# Nanobody edits against a WGR domain-containing protein

The target was a WGR domain-containing protein from Sirenicapillariaceae.

Target sequence, possibly a single domain: MNATITTIRKVTLNFFDPSCNSNKVWIGTVTSDGKFIAEWGRVLEGSHRQSKTKQFPSISQAENELDKKIAEKLGLWLSIHRNR

Starting nanobody, numbered sequentially along the chain: QVQLQESGGGSVQAGGSLKLSCAASGRIYGTYEIGWFRQAPGQDREFVATISSGGSTRYADSVKGRFTISRDNAKNTGYLQMNSLKPEDTAVYYCAAPVIRTGPGLIITIYWGQGTQVTVSS

Predicted structure:
């Protein structure tokens, strides 16, 4: 029996803007070993995506980071108007 | 797949009115906001107004009291009534909507329309 790292939570954000021919993706994943993994890039670029991983002491802390990043990324929509 | 189409743009003199529409093609179920943004030449897109699925509204300070956002959930259409228009309201107006669906995990797609030109002459 091997210790299996599983996905606790995964959120995919797609940003589709035909006015400037933009099609981008951001993916946040929390794993059972307390990692938060962010991946992002243009959908049409093919295989090359950027990635960043942060290790947290607990799954709860990694999930808090995921929630924070979701709010920041949806702030392309929401942060534009938070101060208005 | 969802497409947003704006209509109702045009040219008016200062003090005039226009009503913009944002029609969503495709079936959208669940909770989503409809929002309006605008972009003047050489500027970034600026928030104008948003309306939640439940009808709660928010406005940029520059348009409060002059613009009214509304929605018709049965038609998947949002509206922006623009009254007392000023030359500084001249911009391309875009509608946008976050659409939530399930897949591997939670998938949120922010769809934007192509934009409609509003020109206000003094």
């Amino acid at each position: 029996m091997n210790a299996t790292i599983t996905t606790i939570r995964k959120v995919t954000l797609n940003f589709f803007d035909p006015s400037c021919n933009s099609n981008k993706v951001w993916i946040g994943t929390v794993t059972s070993d307390g990692k938060f993994i962010a991946e992002w890039g243009r959908v049409l670029e093919g295989s090359h995506r950027q990635s960043k991983t942060k290790q947290f002491p607990s799954i709860s802390q990694a999930e808090n980071e995921l929630d924070k990043k979701i709010a920041e990324k949806l702030g392309l929509w929401l942060s534009i108007h938070r101060n208005r | 797949q969802v497409q947003l189409q704006e209509s109702g743009g045009g040219s008016v003199q200062a003090g005039g009115s226009l009503k913009l529409s944002c029609a969503a093609s495709g079936r959208i179920y669940g909770t989503y906001e409809i929002g309006w943004f605008r972009q003047a030449p050489g500027q970034d897109r600026e928030f104008v107004a948003t309306i939640s699925s439940g009808g709660s509204t928010r406005y940029a300070d520059s348009v409060k009291g002059r613009f009214t956002i509304s929605r018709d959930n049965a038609k998947n259409t949002g509206y922006l009534q623009m009254n007392s228009l000023k030359p500084e309201d001249t911009a391309v107006y875009y509608c946008a909507a976050p659409v939530i669906r399930t897949g591997p995990g939670l998938i949120i797609t922010i769809y934007w329309g192509q934009g409609t030109q509003v020109t206000v002459s003094s």

All structures and binding effects here were computed, and none has been tested by experiment.

## Step 1: Ile108→Lys

Ile108, in the binder's CDR3, made backbone hydrogen bonds with target Thr12 and Asn14 and packed against Leu13. With Lys introduced, binding was predicted to weaken greatly relative to the starting design, which remained the baseline. No reliable complex emerged, perhaps because a charged side chain was costly beside the target's nonpolar Leu13.

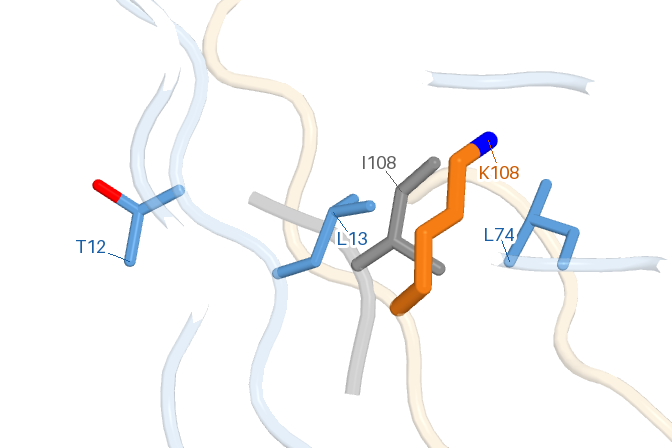
Ile108→Lys near target Thr12, Leu13 and Leu74, with the old side chain gray, the new one orange and target residues blue. Each close-up shows one of several predicted models, with close polar atoms joined by dashes; the discussion ignores those that don't recur across predictions.

## Step 2: Leu106→Ile and Tyr111→Asn

In CDR3, Leu106 paired its backbone with target Lys10 and Thr12, while Tyr111 rested on target Phe16. The variant's predicted affinity was far below the baseline's, and it was dropped. Its placement was uncertain. Asn gave up an aromatic ring and Ile moved a branch nearer the backbone, and either could have been responsible.

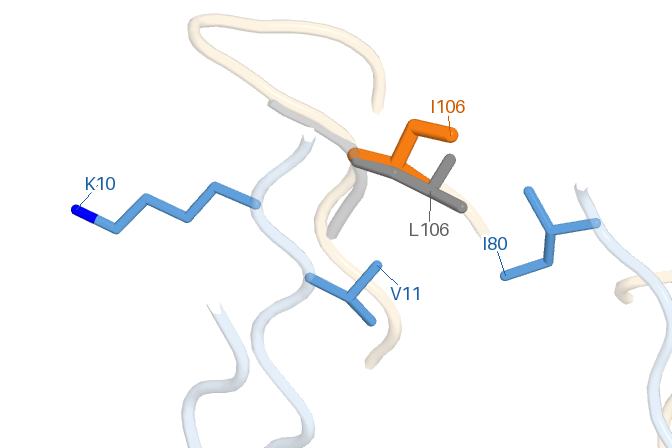
Leu106→Ile with target Lys10, Val11 and Ile80.

## Step 3: Gly35→Arg and Gly105→Asp

Gly35 in CDR1 only grazed target Trp77, as Gly105 in CDR3 did target Lys10. The pair was evaluated for its effect on binding, and the prediction was strongly favorable, so both edits entered the baseline.

The binder shifted on the target. Asp105 packed against target Lys10, while Arg35 just brushed target Leu78. Opposite charges may have helped at Lys10, although no salt bridge appeared, and neither edit could be credited alone.

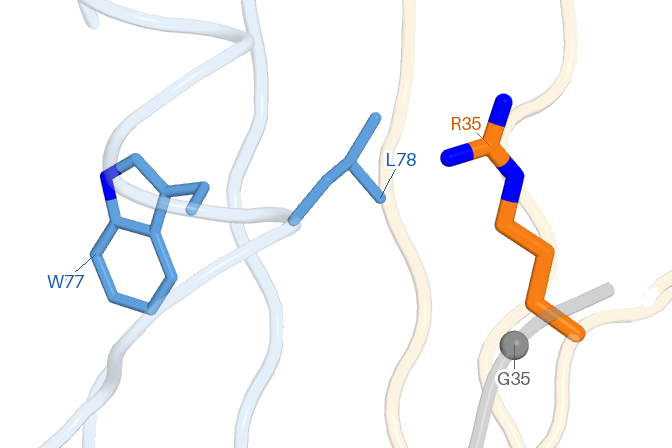
Gly35→Arg with target Trp77 and Leu78.

## Step 4: Thr102→Arg

Thr102 in CDR3 had no lasting contact with the target. For the Arg variant, predicted affinity held roughly steady, and the baseline kept Thr. Arg102 also stayed clear of the target, which probably explained the indifference. Binder Arg45 gained a backbone hydrogen bond with target Ile80, without evident benefit.

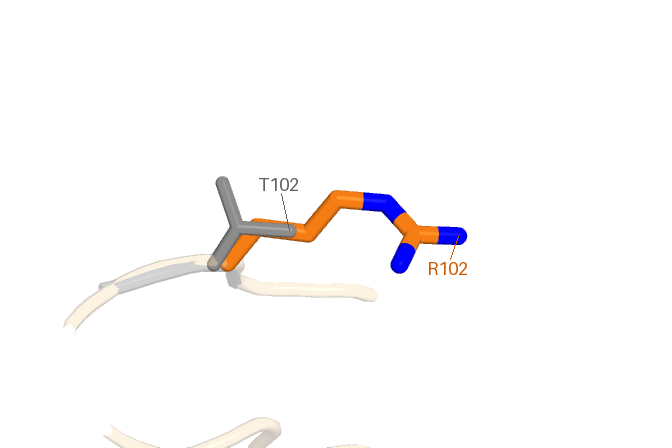
Thr102→Arg, with no target residue near enough to draw.

## Step 5: Arg35→Gly and Tyr111→Phe

Binder Arg35 lightly touched target Leu78, and Tyr111 lay against target Phe16. Introduced together, the edits gave a severely compromised predicted affinity and were discarded. The complex could not be modeled with confidence. Arg35 may have mattered more than its light contact suggested, but the simultaneous loss of the Tyr111 hydroxyl left that open.

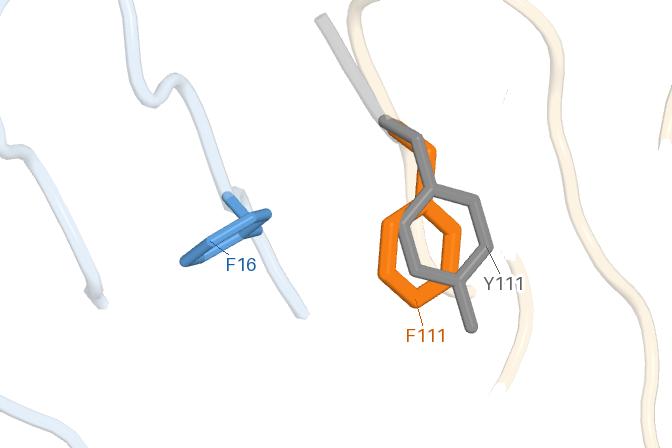
Tyr111→Phe with target Phe16.

## Step 6: Asp105→Lys and Thr109→Gln

Binder Asp105 packed on target Lys10, and Thr109 in CDR3 both touched and hydrogen-bonded to target Asn14. With both replaced, binding was expected to weaken sharply, so the baseline stood. No dependable arrangement was found. Lys105 would have brought like charges together, and the longer Gln109 may have fitted poorly against the target's Asn14.

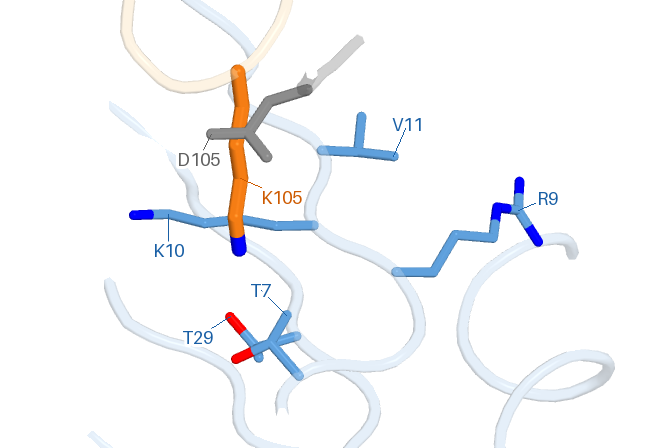
Asp105→Lys laid onto the earlier design's pose, with target Thr7, Arg9, Lys10, Val11 and Thr29.

## Step 7: Pro98→Tyr and Ile108→Trp

Pro98 in CDR3 now rested on target Leu78. Binder Ile108 packed against target Leu13 and Leu74 while pairing with the target backbone. The variant's computed affinity was much lower than the baseline's, and neither edit was kept. Its binding mode was unresolved, possibly because one or both large rings crowded the interface.

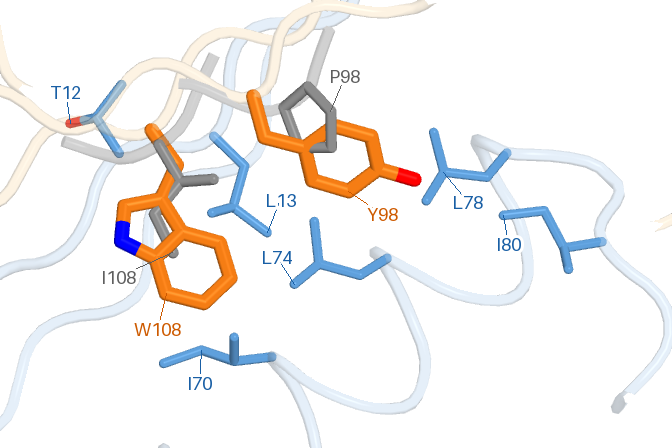
Ile108→Trp and Pro98→Tyr with target Thr12, Leu13, Ile70, Leu74, Leu78 and Ile80.

## Step 8: Ile108→Lys and Ile110→Tyr

Binder Ile108 sat against target Leu13 and Leu74. Ile110, also in CDR3, made backbone hydrogen bonds with target Asn14 and Phe16 and packed on Phe15, Trp77 and Leu78. The computed verdict on binding was strongly unfavorable, and the pair was rejected. The binder found no convincing position. Lys108 had done the same alone in step 1, so this revealed little about Tyr110.

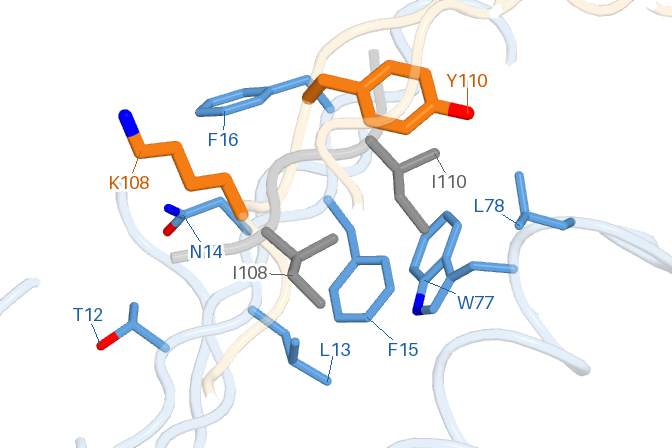
Ile110→Tyr and Ile108→Lys laid onto the earlier design's pose, with target residues including Leu13, Phe15, Trp77 and Leu78.

## Step 9: Ile107→His and Ile110→Tyr

Ile107 in CDR3 skimmed target Thr12 and Asn14, whereas Ile110 nestled among target Phe15, Trp77 and Leu78. For this variant, predicted affinity declined steeply, leaving the baseline unchanged. The modeled complex was unreliable. Tyr may have been too bulky or polar for that nonpolar patch, though His107 could also have contributed.

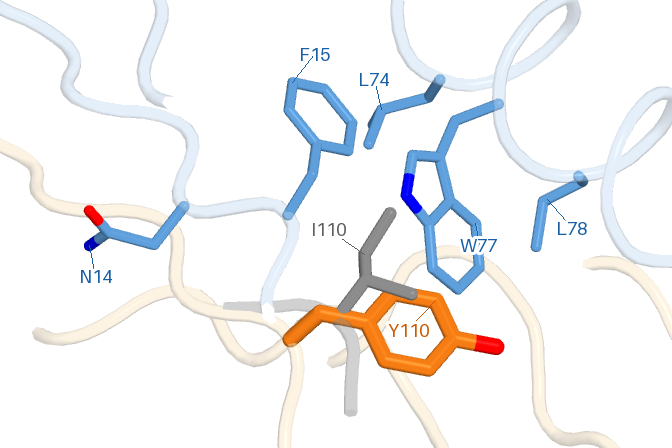
Ile110→Tyr with target Asn14, Phe15, Leu74, Trp77 and Leu78.

## Step 10: Leu106→Gly

Besides its backbone bonds to target Lys10 and Thr12, binder Leu106 packed on target Val11. Introduced alone, Gly greatly compromised predicted affinity, and Leu was retained. No trustworthy pose resulted. Glycine can form the same backbone bonds, so lost side-chain packing and added flexibility were plausible causes.

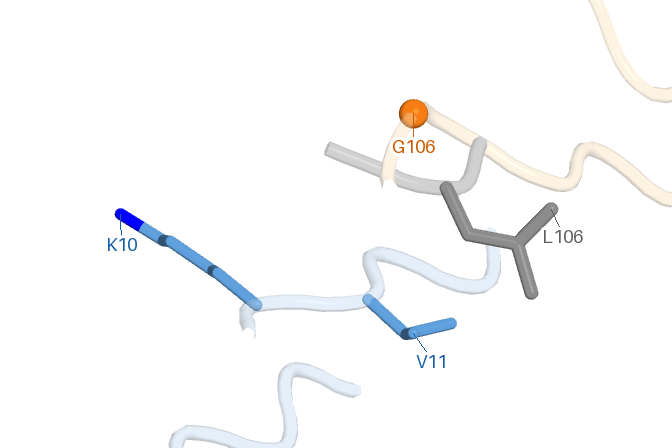
Leu106→Gly with target Lys10 and Val11.

## Step 11: Ile110→Val and Tyr111→Gly

Binder Ile110 contacted target Phe15, Trp77 and Leu78, and Tyr111 covered target Phe16. With both side chains reduced, binding was predicted to weaken greatly, and the baseline stayed. The binder's position was poorly defined. The edits probably removed useful packing on both faces of the binder's strand, in unknown shares.

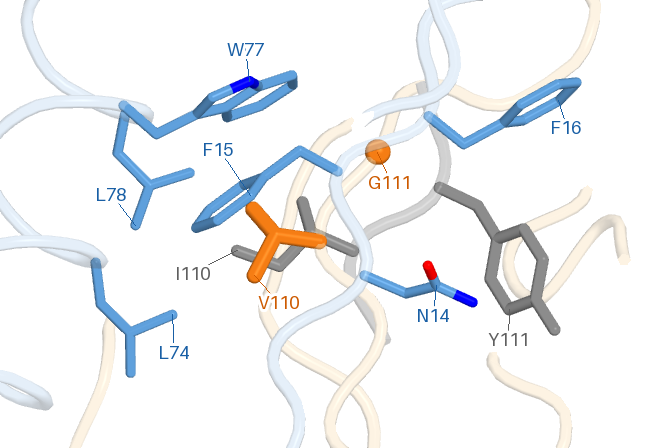
Ile110→Val and Tyr111→Gly with target Asn14, Phe15, Phe16, Leu74, Trp77 and Leu78.

## Step 12: Ile110→Leu

Binder Ile110 joined backbone pairing at target Asn14 and Phe16 to packing on Phe15, Trp77 and Leu78. The Leu variant's affinity appeared far lower than the baseline's in the prediction, and it was set aside.

Leu110 kept all those partners. Binder Arg35 gained packing on target Leu78, while binder Tyr94 lost its contact with target Ser19. These changes did not readily explain so large a drop. Isoleucine's exact shape, or its greater preference for strands, may have mattered.

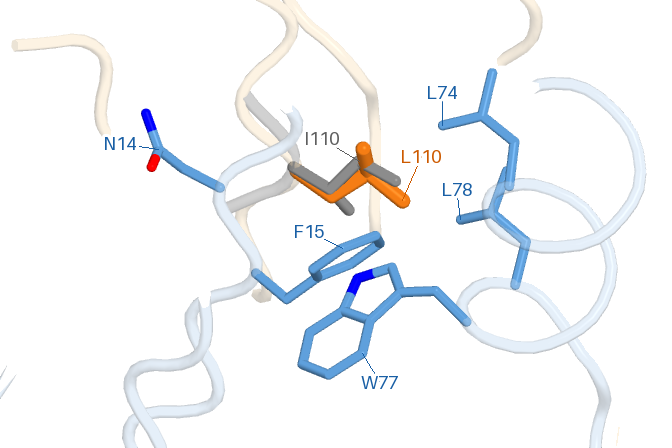
Ile110→Leu with target Asn14, Phe15, Leu74, Trp77 and Leu78.

## Step 13: Asp105→His and Tyr111→Ile

Binder Asp105 lay against target Lys10, and Tyr111 against target Phe16. Evaluated for binding, the pair drew a strongly unfavorable prediction and was not carried forward. No clear binding mode emerged. The variant had lost both a negative charge near a lysine and a ring against a phenylalanine, and either might have been costly.

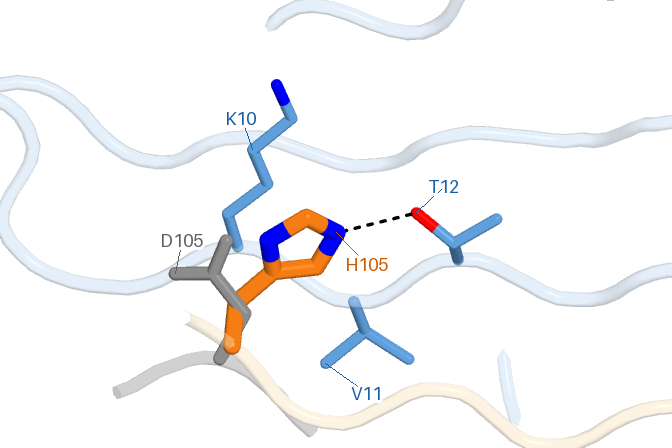
Asp105→His with target Lys10, Val11 and Thr12.

## Step 14: Ile108→Leu

Binder Ile108 packed on target Leu13 and Leu74 and bonded to the backbone of Thr12 and Asn14. For the Leu variant, computed affinity declined sharply, so Ile stayed. Even this isomer yielded no reliable complex. Taken with the Lys and Trp variants, this suggested that the site favored a compact side chain branched next to the backbone, and that hydrophobicity alone was insufficient.

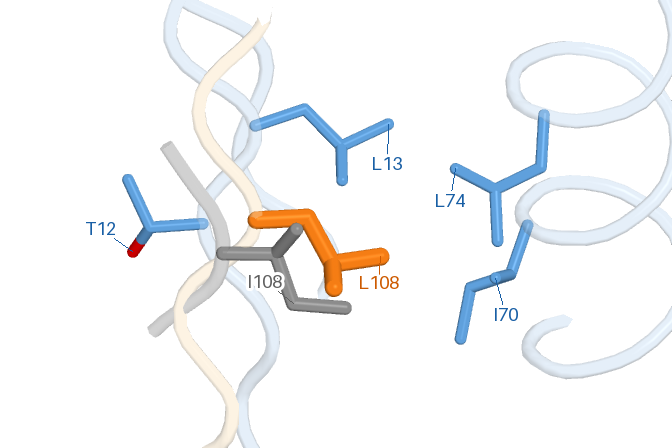
Ile108→Leu with target Thr12, Leu13, Ile70 and Leu74.

## Step 15: Ile110→Val and Tyr111→Phe

Binder Ile110 reached target Phe15, Trp77 and Leu78, and Tyr111 packed on target Phe16. Introduced together, the edits lowered predicted affinity, though not drastically, and were not kept.

Val110 preserved the backbone bonds and packing on target Phe15 and Trp77 but lost Leu78. Phe111 still met target Phe16. Step 11 had differed only in having Gly111 and had fared much worse, which supported a role for the ring.

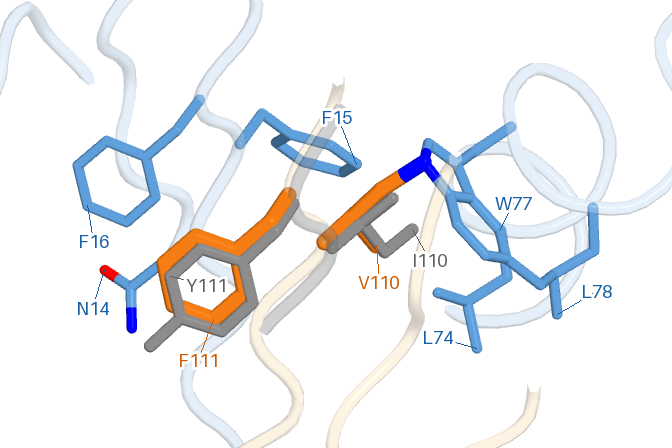
Ile110→Val and Tyr111→Phe with target Asn14, Phe15, Phe16, Leu74, Trp77 and Leu78.

## Step 16: Asp105→Tyr and Ile110→Trp

Binder Asp105 touched target Lys10, and Ile110 sat among target Phe15, Trp77 and Leu78. With aromatics at both positions, binding was expected to weaken greatly, and the baseline held.

Tyr105 packed on target Thr7 and Lys10. Trp110 kept its backbone bonds but traded target Trp77 for Leu74. Lost charge or excess bulk may have outweighed the new contacts.

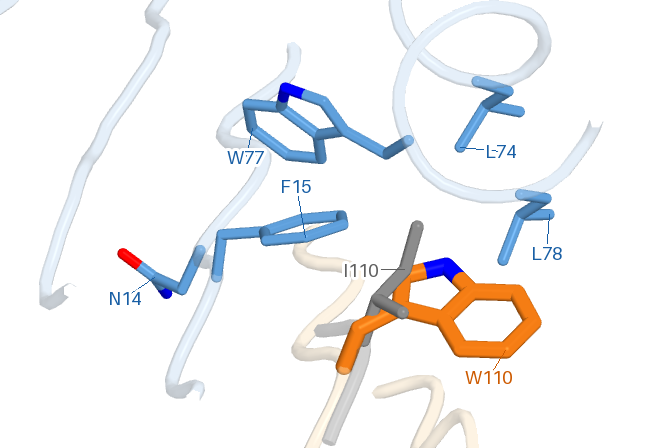
Ile110→Trp with target Asn14, Phe15, Leu74, Trp77 and Leu78.

## Step 17: Ile110→Phe

This edit alone replaced binder Ile110, which packed on target Phe15, Trp77 and Leu78. The variant's modeled affinity fell far short of the baseline's, and Ile was retained. Phe110 kept the backbone bonds and touched target Phe15 and Leu74, but lost Trp77 and Leu78. A flat ring apparently fitted poorly, consistent with the Tyr and Trp variants.

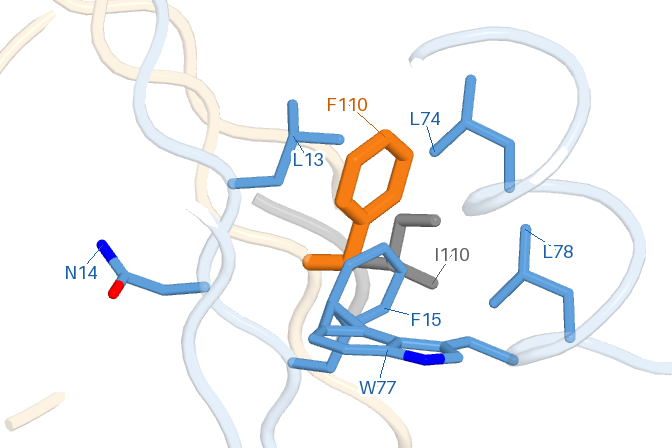
Ile110→Phe with target Leu13, Asn14, Phe15, Leu74, Trp77 and Leu78.

## Step 18: Pro98→Met

Binder Pro98 rested on Leu78 in the target's helical region. Met was evaluated for its effect on binding, and the prediction was strongly favorable, making this variant the baseline.

Met98 packed on target Trp77. In CDR1, Glu33 gained packing and a hydrogen bond with that tryptophan, and Arg35 bonded to its backbone. Flexible, nonpolar methionine may have molded to the ring and let these neighbors settle around it. The Tyr tried in step 7 was stiffer, but its effect could not be separated from that of Trp108.

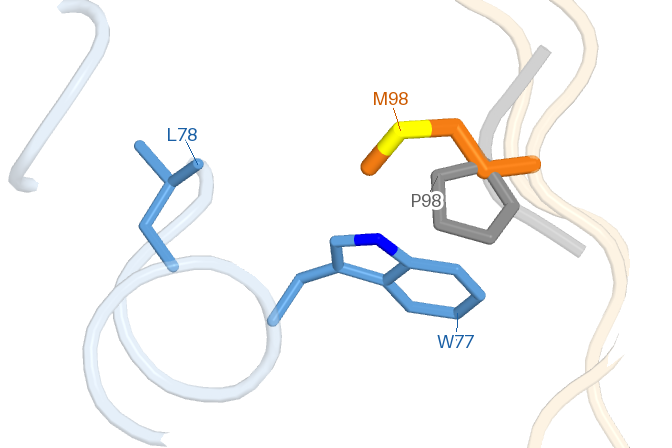
Pro98→Met with target Trp77 and Leu78.

## Step 19: Leu106→Asp and Ile110→Val

Binder Leu106 packed on target Val11, and Ile110 now touched target Phe15, Leu74 and Trp77. For the double variant, predicted affinity declined steeply, and both edits were discarded.

Both positions kept their backbone bonds, but Asp106 lost target Val11 and Val110 packed only on target Phe15. Binder Glu33 lost its hydrogen bond to target Trp77, and binder Phe37 its packing there. Backbone pairing apparently could not compensate for the lost side-chain contacts.

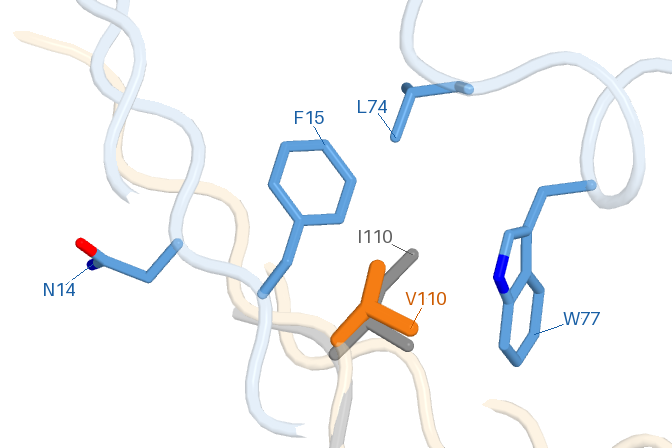
Ile110→Val with target Asn14, Phe15, Leu74 and Trp77.

## The final design

The best design overall came from step 18 and carried Gly35→Arg, Gly105→Asp and Pro98→Met. It was predicted to bind far better than the starting nanobody, with a confidently modeled interface.

Final sequence: QVQLQESGGGSVQAGGSLKLSCAASGRIYGTYEIRWFRQAPGQDREFVATISSGGSTRYADSVKGRFTISRDNAKNTGYLQMNSLKPEDTAVYYCAAMVIRTGPDLIITIYWGQGTQVTVSS

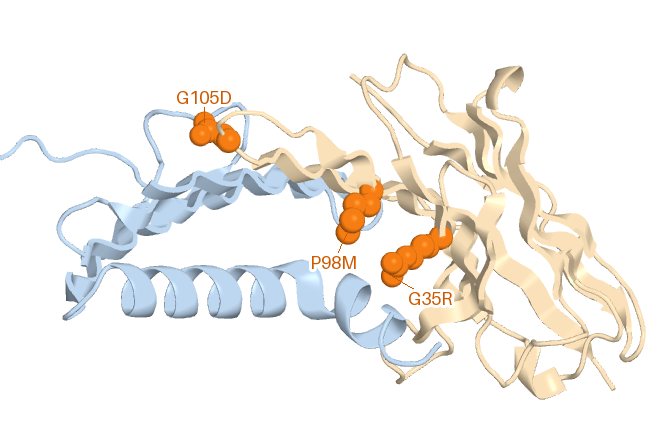
The final complex, with the target pale blue, the binder pale orange and side chains that differ from the start as orange spheres.

## What this target wants from a binder

The predictions favored a CDR3 that paired like an extra strand with the target's Lys10 to Phe16, through the backbone of binder positions 106, 108, 110 and 112. Side-chain fit was strict: Leu106 against target Val11, Ile108 against Leu13 and Leu74, and Ile110 against Phe15, Leu74 and Trp77. On the strand's other face, the favored design kept Thr109 bonded to target Asn14 and aromatic Tyr111 on target Phe16.

The predictions also favored enclosing target Trp77, with flexible, nonpolar Met98 beside binder Phe37 and Ala96, and hydrogen bonds from binder Glu33 and Arg35. Arg35, which also bonded to target His81, was supported only jointly with Asp105, the acidic residue by target Lys10. Framework Arg45 formed a salt bridge with target Asp17, but was never varied.

The predictions argued against charge at binder position 108, aromatic bulk at 110, and removing the side chain at 106 or 111. Even Ile→Leu was costly at 108 and 110, while the one edit away from the interface, at 102, made little difference.